# Reshaping a minibinder against the DgcF GGDEF domain

The binder covers a largely hydrophobic surface of strands, flanked by helix and loops, on the GGDEF domain of DgcF, a probable diguanylate cyclase from Escherichia coli.

Target sequence: QHLTVMLLDIDYFKSINDNYGHECGDKVLSVFARHIQKIVGDKGLVARMGGEEFAVAVPSVNPVDGLLMAEKIRKGVELQPFTWQQKTLYLTVSIGVGSGRASYLTLTDDFNKLMVEADTCLYRSKKDGRNRTSTMRY

Starting binder, 84 residues: MKTLKENIKLVKDFFKELDKFKKREDIIKLLKKVAENFKEFKEDLNELIEEVKENPNIPNETFKREFMQLVLLIYLFVLFKAEQ

The predicted pose of the binder on its target:
């Protein structure tokens, strides 16, 4: 069985809070969560891990479809300006994807390996300039 | 005895509860509740409970992230078990 996990981090979220206040930051988090949930649908689970970090876990999604889903999320954020008190904010997100095979009997190890992979790739997305998706395969 | 739909709802409810908790005692209580409902993870959850109790200076947010990751695993376990 295929498993795809993603870690997502809103780019420069601290600056949003610093420039527009925590109320704006909270609204950004809410809009972002709804955007991810809309794209993931019933295929998986979306969870806020803390701060501006989100995770997606989608069973039965192969590496190609996982990358396409992550890119759909990233592009949707980039193309949808956010309005706060009549000002337009342009948000981006950095994404790390872990994809591979998983089985019921080895699920704990399979999941943990893919989460480490996703975390490494998320770090790489941020280091490479943000607003991008990284995978070990691409 | 719980159905797939009931287990998915439980997992989603655990995520919502964890996001709201601010006190260490509430986090420990929730961890115990998850352990009662998902016995395959009882050892992992007990280990995390003991870590939370033994490290009062570590921020709750750090333990909540570990717990969120474990609840994601439980979600996948529920789905993979149903596909067996």
């Amino acid at each position: 069985q295929h498993l795809t996990v993603m870690l997502l981090d809103i780019d420069y979220f601290k600056s949003i809070n610093d420039n527009y206040g925590h109320e704006c930051g909270d609204k950004v988090l809410s809009v972002f969560a709804r955007h991810i949930q809309k794209i993931v649908g019933d295929k998986g689970l979306v969870a806020r891990m803390g701060g501006e970090e989100f995770a997606v876990a989608v069973p039965s999604v192969n590496p190609v479809d996982g990358l396409l889903m992550a890119e759909k999320i990233r592009k949707g954020v980039e193309l949808q300006p956010f309005t706060w008190q009549q000002k337009t904010l342009y948000l981006t997100v950095s994404i790390g994807v872990g994809s591979g095979r998983a089985s019921y009997l080895t699920l704990t190890d399979d999941f943990n390996k893919l989460m480490v992979e996703a975390d490494t790739c998320l770090y790489r997305s941020k280091k490479d300039g943000r607003n991008r998706t990284s995978t070990m395969r691409y | 005895m719980k159905t797939l739909k009931e287990n998915i709802k439980l997992v989603k409810d655990f995520f919502k509860e964890l996001d709201k908790f601010k006190k260490r005692e509430d986090i420990i209580k929730l961890l115990k509740k998850v352990a009662e409902n998902f016995k395959e993870f009882k050892e992992d959850l007990n280990e995390l409970i003991e870590e939370v109790k033994e490290n009062p200076n570590i921020p709750n947010e750090t333990f909540k992230r570990e717990f969120m990751q474990l609840v994601l695993l439980i979600y996948l376990f529920v789905l993979f078990k149903a596909e067996q």

All structures are computed, and every change in binding is a model's prediction rather than a measurement. Each candidate mutates the template, the best design so far. Residues belong to the binder unless marked as the target's.

## Glutamine 69 to tyrosine, phenylalanine 80 to isoleucine, glutamate 83 to phenylalanine

On the binder's fourth helix, Gln69 meets target Phe111 and Met115, Phe80 spans target Gln1, Ala102, Ser103, Tyr104 and Leu107, and Glu83 grazes target Gln1.

This candidate is likely a large setback. Tyr69 hydrogen-bonds to target Asn112, Ile80 keeps only target Tyr104 and Leu107, and Phe83 hardly engages. These contacts do not explain so large a drop.

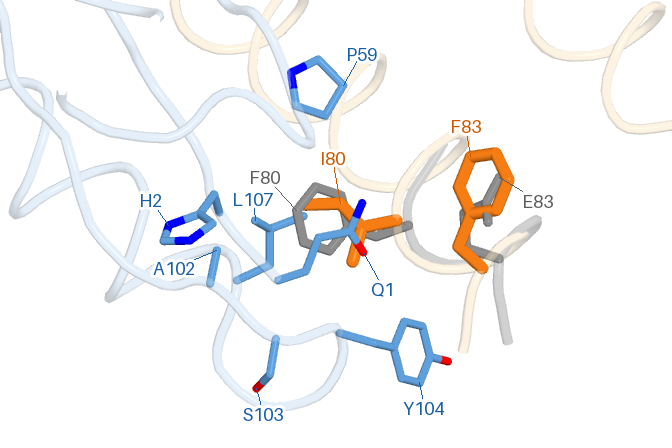
Phenylalanine 80 to isoleucine and glutamate 83 to phenylalanine (old gray, new orange), near target Gln1 and Tyr104 (blue). In every panel, a dashed line is a polar contact in that particular model; the description keeps to bonds found in a majority of the models.

## Glutamine 69 to isoleucine, tyrosine 75 to leucine, phenylalanine 80 to asparagine

Between Gln69 and Phe80, Tyr75 rests on target Gly44 and Leu45.

After these mutations, the binder is expected to bind far more loosely. It cannot be placed reliably, so blaming the two lost rings is only a guess.

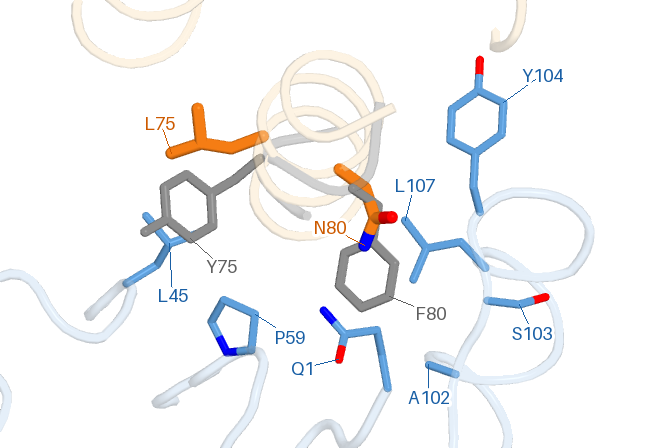
Phenylalanine 80 to asparagine and tyrosine 75 to leucine, with target Leu45 and Tyr104.

## Lysine 2 to arginine, aspartate 44 to lysine, leucine 79 to lysine, glutamate 83 to phenylalanine

Lys2 and Asp44 make no lasting target contact, Leu79 touches target Pro59, and Glu83 skims target Gln1.

Predicted affinity stands slightly above the template's, and all four mutations carry forward. Lys79 keeps its predecessor's contact, while Phe83 covers target Gln1, Pro59 and Ser60, perhaps burying more surface.

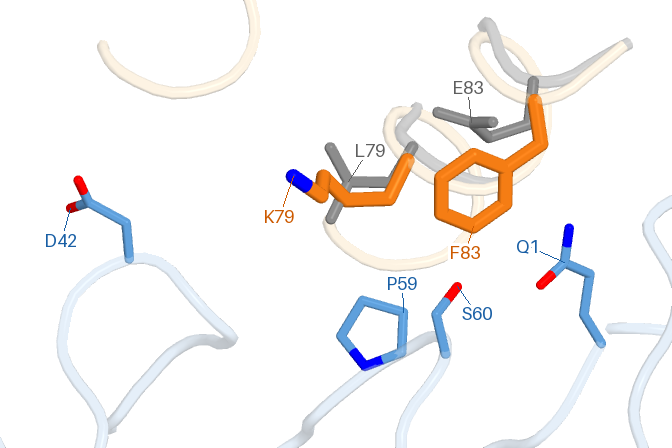
Glutamate 83 to phenylalanine and leucine 79 to lysine, with target Gln1, Pro59 and Ser60.

## Phenylalanine 15 to valine, phenylalanine 77 to tyrosine, phenylalanine 80 to isoleucine

Phe15, on the first helix, meets target Leu45 and Ala47. Phe77 and Phe80 share target Tyr104.

Together, these mutations improve predicted binding, giving a new template. Val15 keeps both partners, Ile80 covers less, and Tyr77 hydrogen-bonds to target Tyr104. That bond may help, though no mutation is isolated.

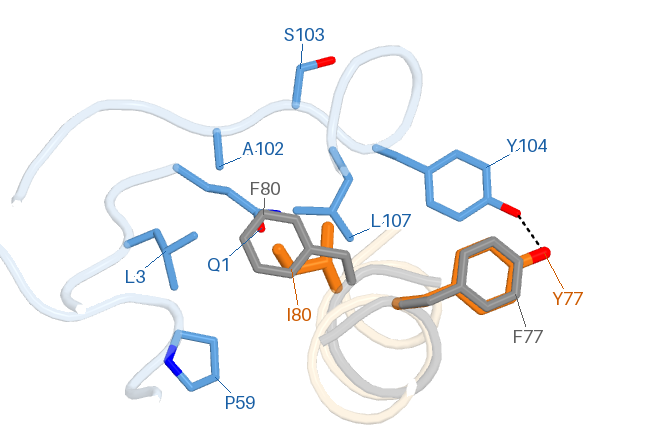
Phenylalanine 80 to isoleucine and phenylalanine 77 to tyrosine, with target Tyr104 and Leu107.

## Arginine 24 to lysine, methionine 68 to alanine, tyrosine 77 to phenylalanine

Arg24 has no steady target partner, Met68 lies against target Ala47 and Met49, and Tyr77 bonds to target Tyr104.

This candidate should come out behind the template. Ala68 scarcely reaches the target, Phe77 cannot hydrogen-bond, and Asp19 loses its salt bridge to target Arg48. The losses may add up.

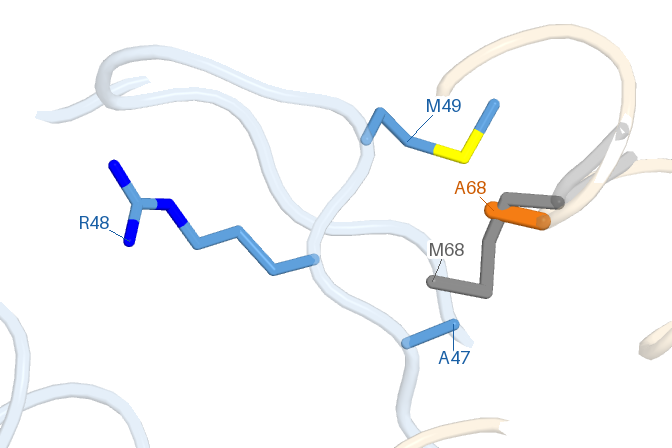
Methionine 68 to alanine, with target Ala47, Arg48 and Met49.

## Leucine 76 to alanine, isoleucine 80 to phenylalanine, phenylalanine 83 to methionine

Leu76 nestles among target Leu3, Ala57, Pro59, Leu107 and Phe111. Ile80 meets target Tyr104 and Leu107, and Phe83 meets target Gln1 and Ser60.

The combination is likely a wash. Ala76 and Met83 make only glancing contact, but the broader reach of Phe80 may compensate.

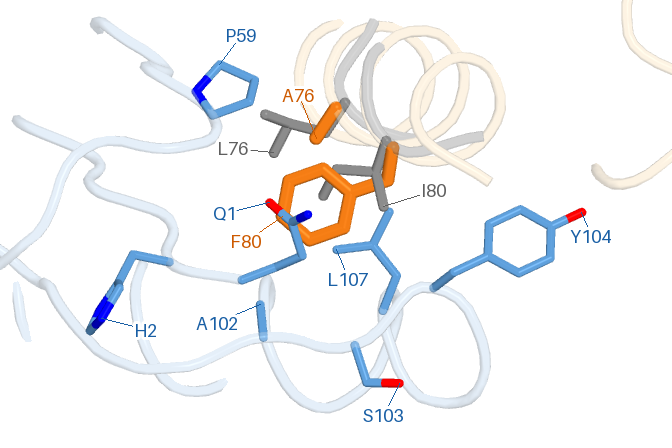
Isoleucine 80 to phenylalanine and leucine 76 to alanine, with target Pro59, Tyr104 and Leu107.

## Valine 11 to leucine, tyrosine 77 to leucine, glutamine 84 to isoleucine

Val11 brushes target Leu45, while Tyr77 and the terminal Gln84 touch target Tyr104.

Afterward, the binder is predicted to bind more loosely. Leu11 disengages and Ile84 keeps its partner. Leu77 touches target Tyr104 and Leu107, but may suit an aromatic neighbor less well than a ring does.

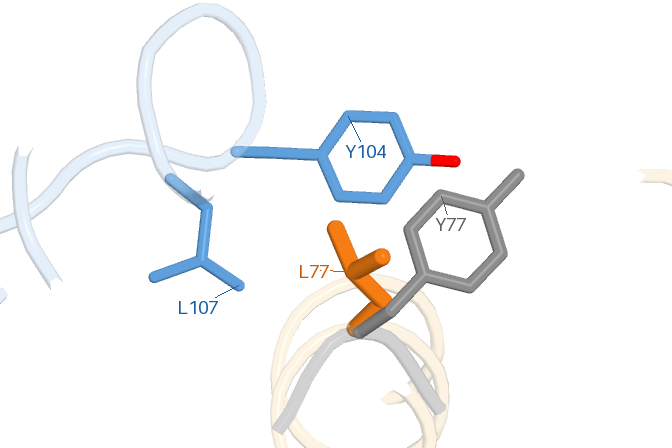
Tyrosine 77 to leucine, with target Tyr104 and Leu107.

## Arginine 65 to tyrosine, glutamine 69 to methionine, leucine 73 to valine

Arg65 forms a salt bridge with target Glu53, while Gln69 and Leu73 share target Phe111.

Modelled affinity stands level with the template's. Tyr65 gives up the bridge, Val73 keeps leucine's partners, and Met69 adds target Met49. Extra hydrophobic packing may offset the lost charge pair.

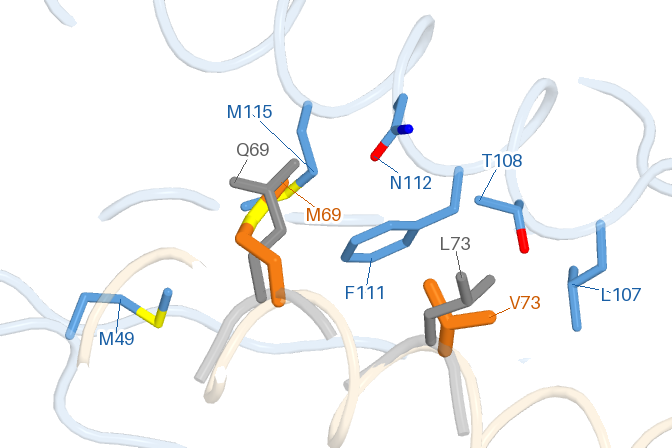
Glutamine 69 to methionine and leucine 73 to valine, with target Met49 and Phe111.

## Glutamine 69 to aspartate, leucine 76 to alanine, tyrosine 77 to phenylalanine

Gln69 and Leu76 both contact target Phe111, and Tyr77 holds target Tyr104.

This candidate should fall far behind the template. The binder docks differently, with Asp69 bonding to target Ser60. Burying a charge against hydrophobic residues is costly, which may disfavor the original placement.

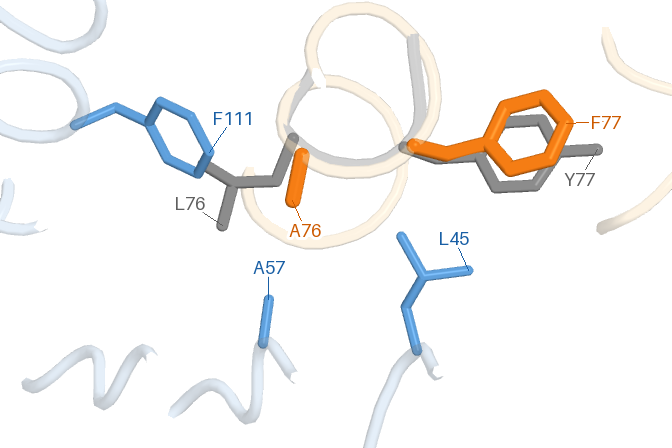
Leucine 76 to alanine and tyrosine 77 to phenylalanine, the old binder overlaid on the new pose, with target Leu45 and Phe111.

## Valine 15 to methionine, lysine 33 to glutamate, tyrosine 77 to phenylalanine

Val15 touches target Leu45 and Ala47, Lys33 has no stable target contact, and Tyr77 bonds to target Tyr104.

These mutations have essentially no effect on predicted binding. Met15 and Phe77 preserve the packing, suggesting that the lost hydrogen bond is dispensable here.

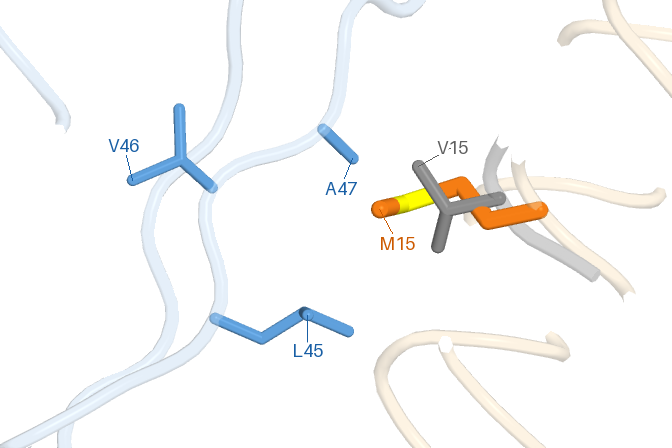
Valine 15 to methionine, with target Leu45 and Ala47.

## Aspartate 19 to tyrosine, glutamine 69 to asparagine, tyrosine 77 to leucine

Asp19 pairs with target Arg48, Gln69 reaches target Phe111 and Met115, and Tyr77 meets target Tyr104.

This set is likely a major setback. Tyr19 forfeits the salt bridge, the shorter Asn69 hardly reaches its neighbors, and Leu77 lacks both ring and hydroxyl. Each may contribute.

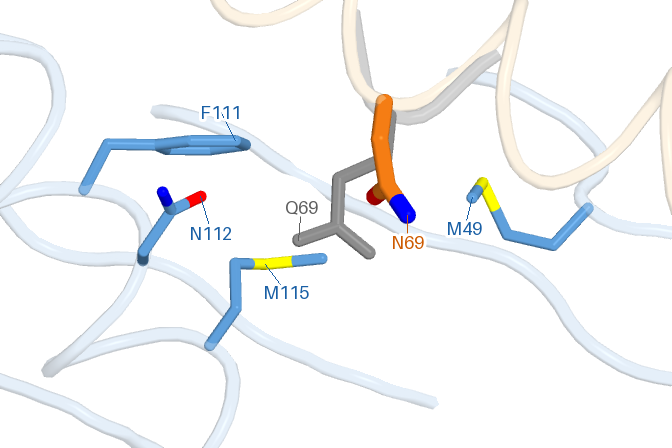
Glutamine 69 to asparagine, with target Phe111 and Met115.

## Methionine 68 to isoleucine, leucine 76 to alanine, lysine 79 to methionine

Met68 covers target Ala47 and Met49, while Leu76 and Lys79 share target Pro59.

After these mutations, the binder is expected to bind about as before. Ile68 and Met79 preserve their contacts, but Ala76 retains only target Leu3. The contacts leave this tolerance unexplained.

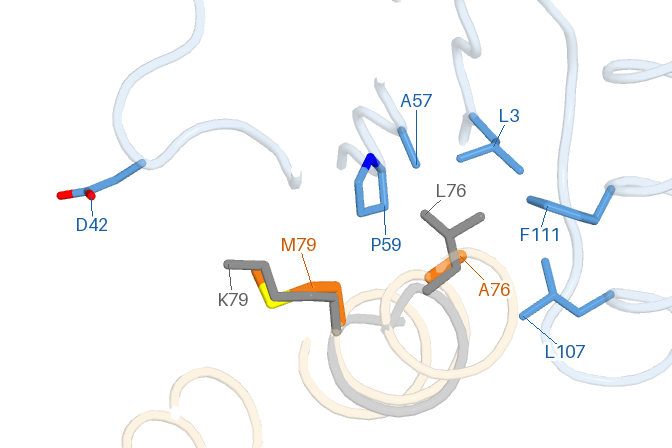
Leucine 76 to alanine and lysine 79 to methionine, with target Leu3 and Pro59.

## Asparagine 57 to glycine, methionine 68 to leucine, tyrosine 75 to phenylalanine

Asn57, in a loop, has no steady target partner. Met68 meets target Ala47 and Met49, and Tyr75 covers target Gly44, Leu45 and Pro59.

Computed affinity stands below the template's. Leu68 loses target Ala47, and Phe75 loses target Pro59. Thinner packing or a floppier glycine loop could be responsible.

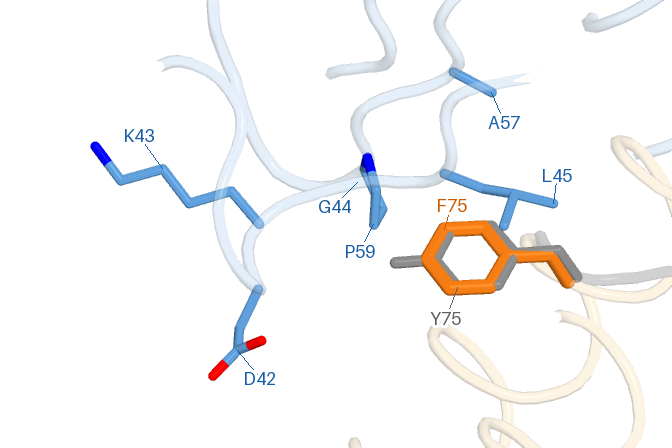
Tyrosine 75 to phenylalanine, with target Gly44, Leu45 and Pro59.

## Phenylalanine 21 to isoleucine, methionine 68 to alanine, glutamine 69 to tyrosine

Loop residue Phe21 makes no lasting target contact. Met68 faces target Ala47 and Met49, and Gln69 faces target Phe111 and Met115.

These mutations slightly improve predicted binding and join the template. Ala68 keeps target Met49, while Tyr69 spreads over target Met49, Phe111 and Met115 and hydrogen-bonds to target Asn112. Both mutations also appear in losing candidates, so context seems to matter: perhaps alanine makes room for the ring.

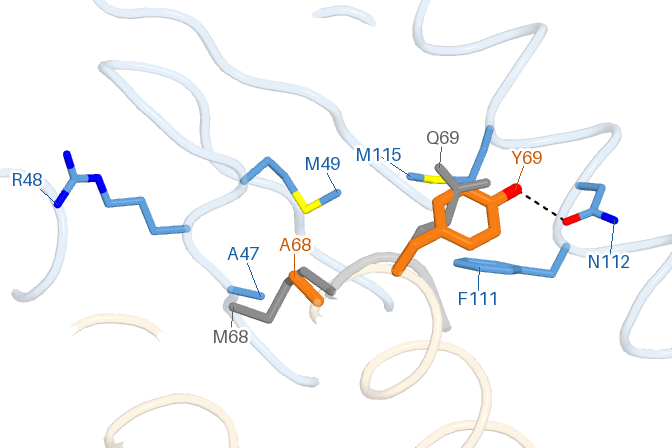
Glutamine 69 to tyrosine and methionine 68 to alanine, with target Met49, Phe111 and Asn112.

## Tyrosine 75, tyrosine 77 and lysine 79 to phenylalanine

Tyr75 and Lys79 touch target Pro59, and Tyr77 now hydrogen-bonds to target Thr108.

This candidate should come out level with the template. The bond disappears but the packing persists, suggesting that the rings matter more than their hydroxyls.

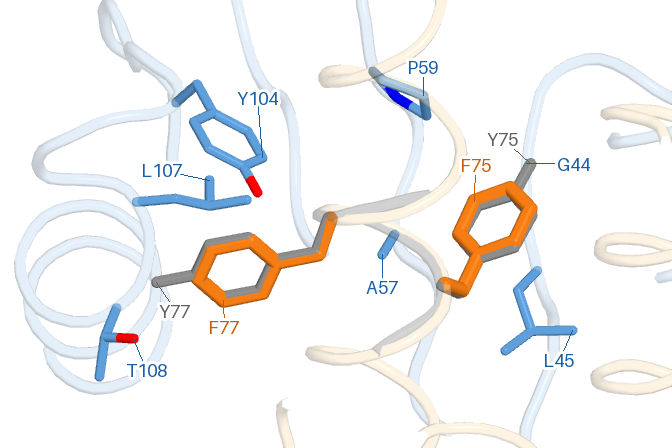
Tyrosines 75 and 77 to phenylalanine, with target Leu45, Tyr104 and Thr108.

## What this target wants from a binder

The best design is the template completed by Ile21, Ala68 and Tyr69. It has a confidently modelled interface and is predicted to bind far better than the start.

Its sequence: MRTLKENIKLVKDFVKELDKIKKREDIIKLLKKVAENFKEFKEKLNELIEEVKENPNIPNETFKREFAYLVLLIYLYVKIKAFQ

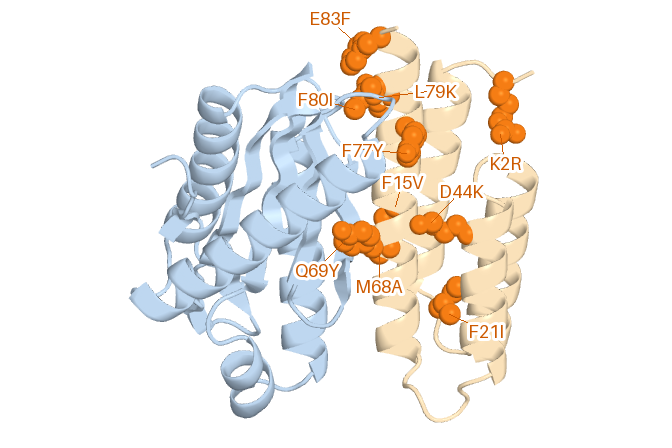
The final complex, with the target pale blue, the binder pale orange and side chains that differ from the start as orange spheres.

The predictions favor a mostly hydrophobic fourth helix. Leu72, Leu73 and Leu76 gather around target Phe111, although valine at 73 and sometimes alanine at 76 are tolerated. Tyrosine suits position 69 alongside Ala68, and aromatic rings suit position 75, against target Leu45, and position 77, against target Tyr104. Ile80 and Phe83 extend the packing, while position 15 accepts hydrophobic side chains of several sizes. Salt bridges from Lys12, Asp19 and Arg65 reach target Asp42, Arg48 and Glu53, respectively, though none appears essential.

The predictions disfavor combinations with short polar residues at 69 or leucine in place of the rings at 75 and 77. Because every candidate carries several mutations, each of these preferences remains an inference.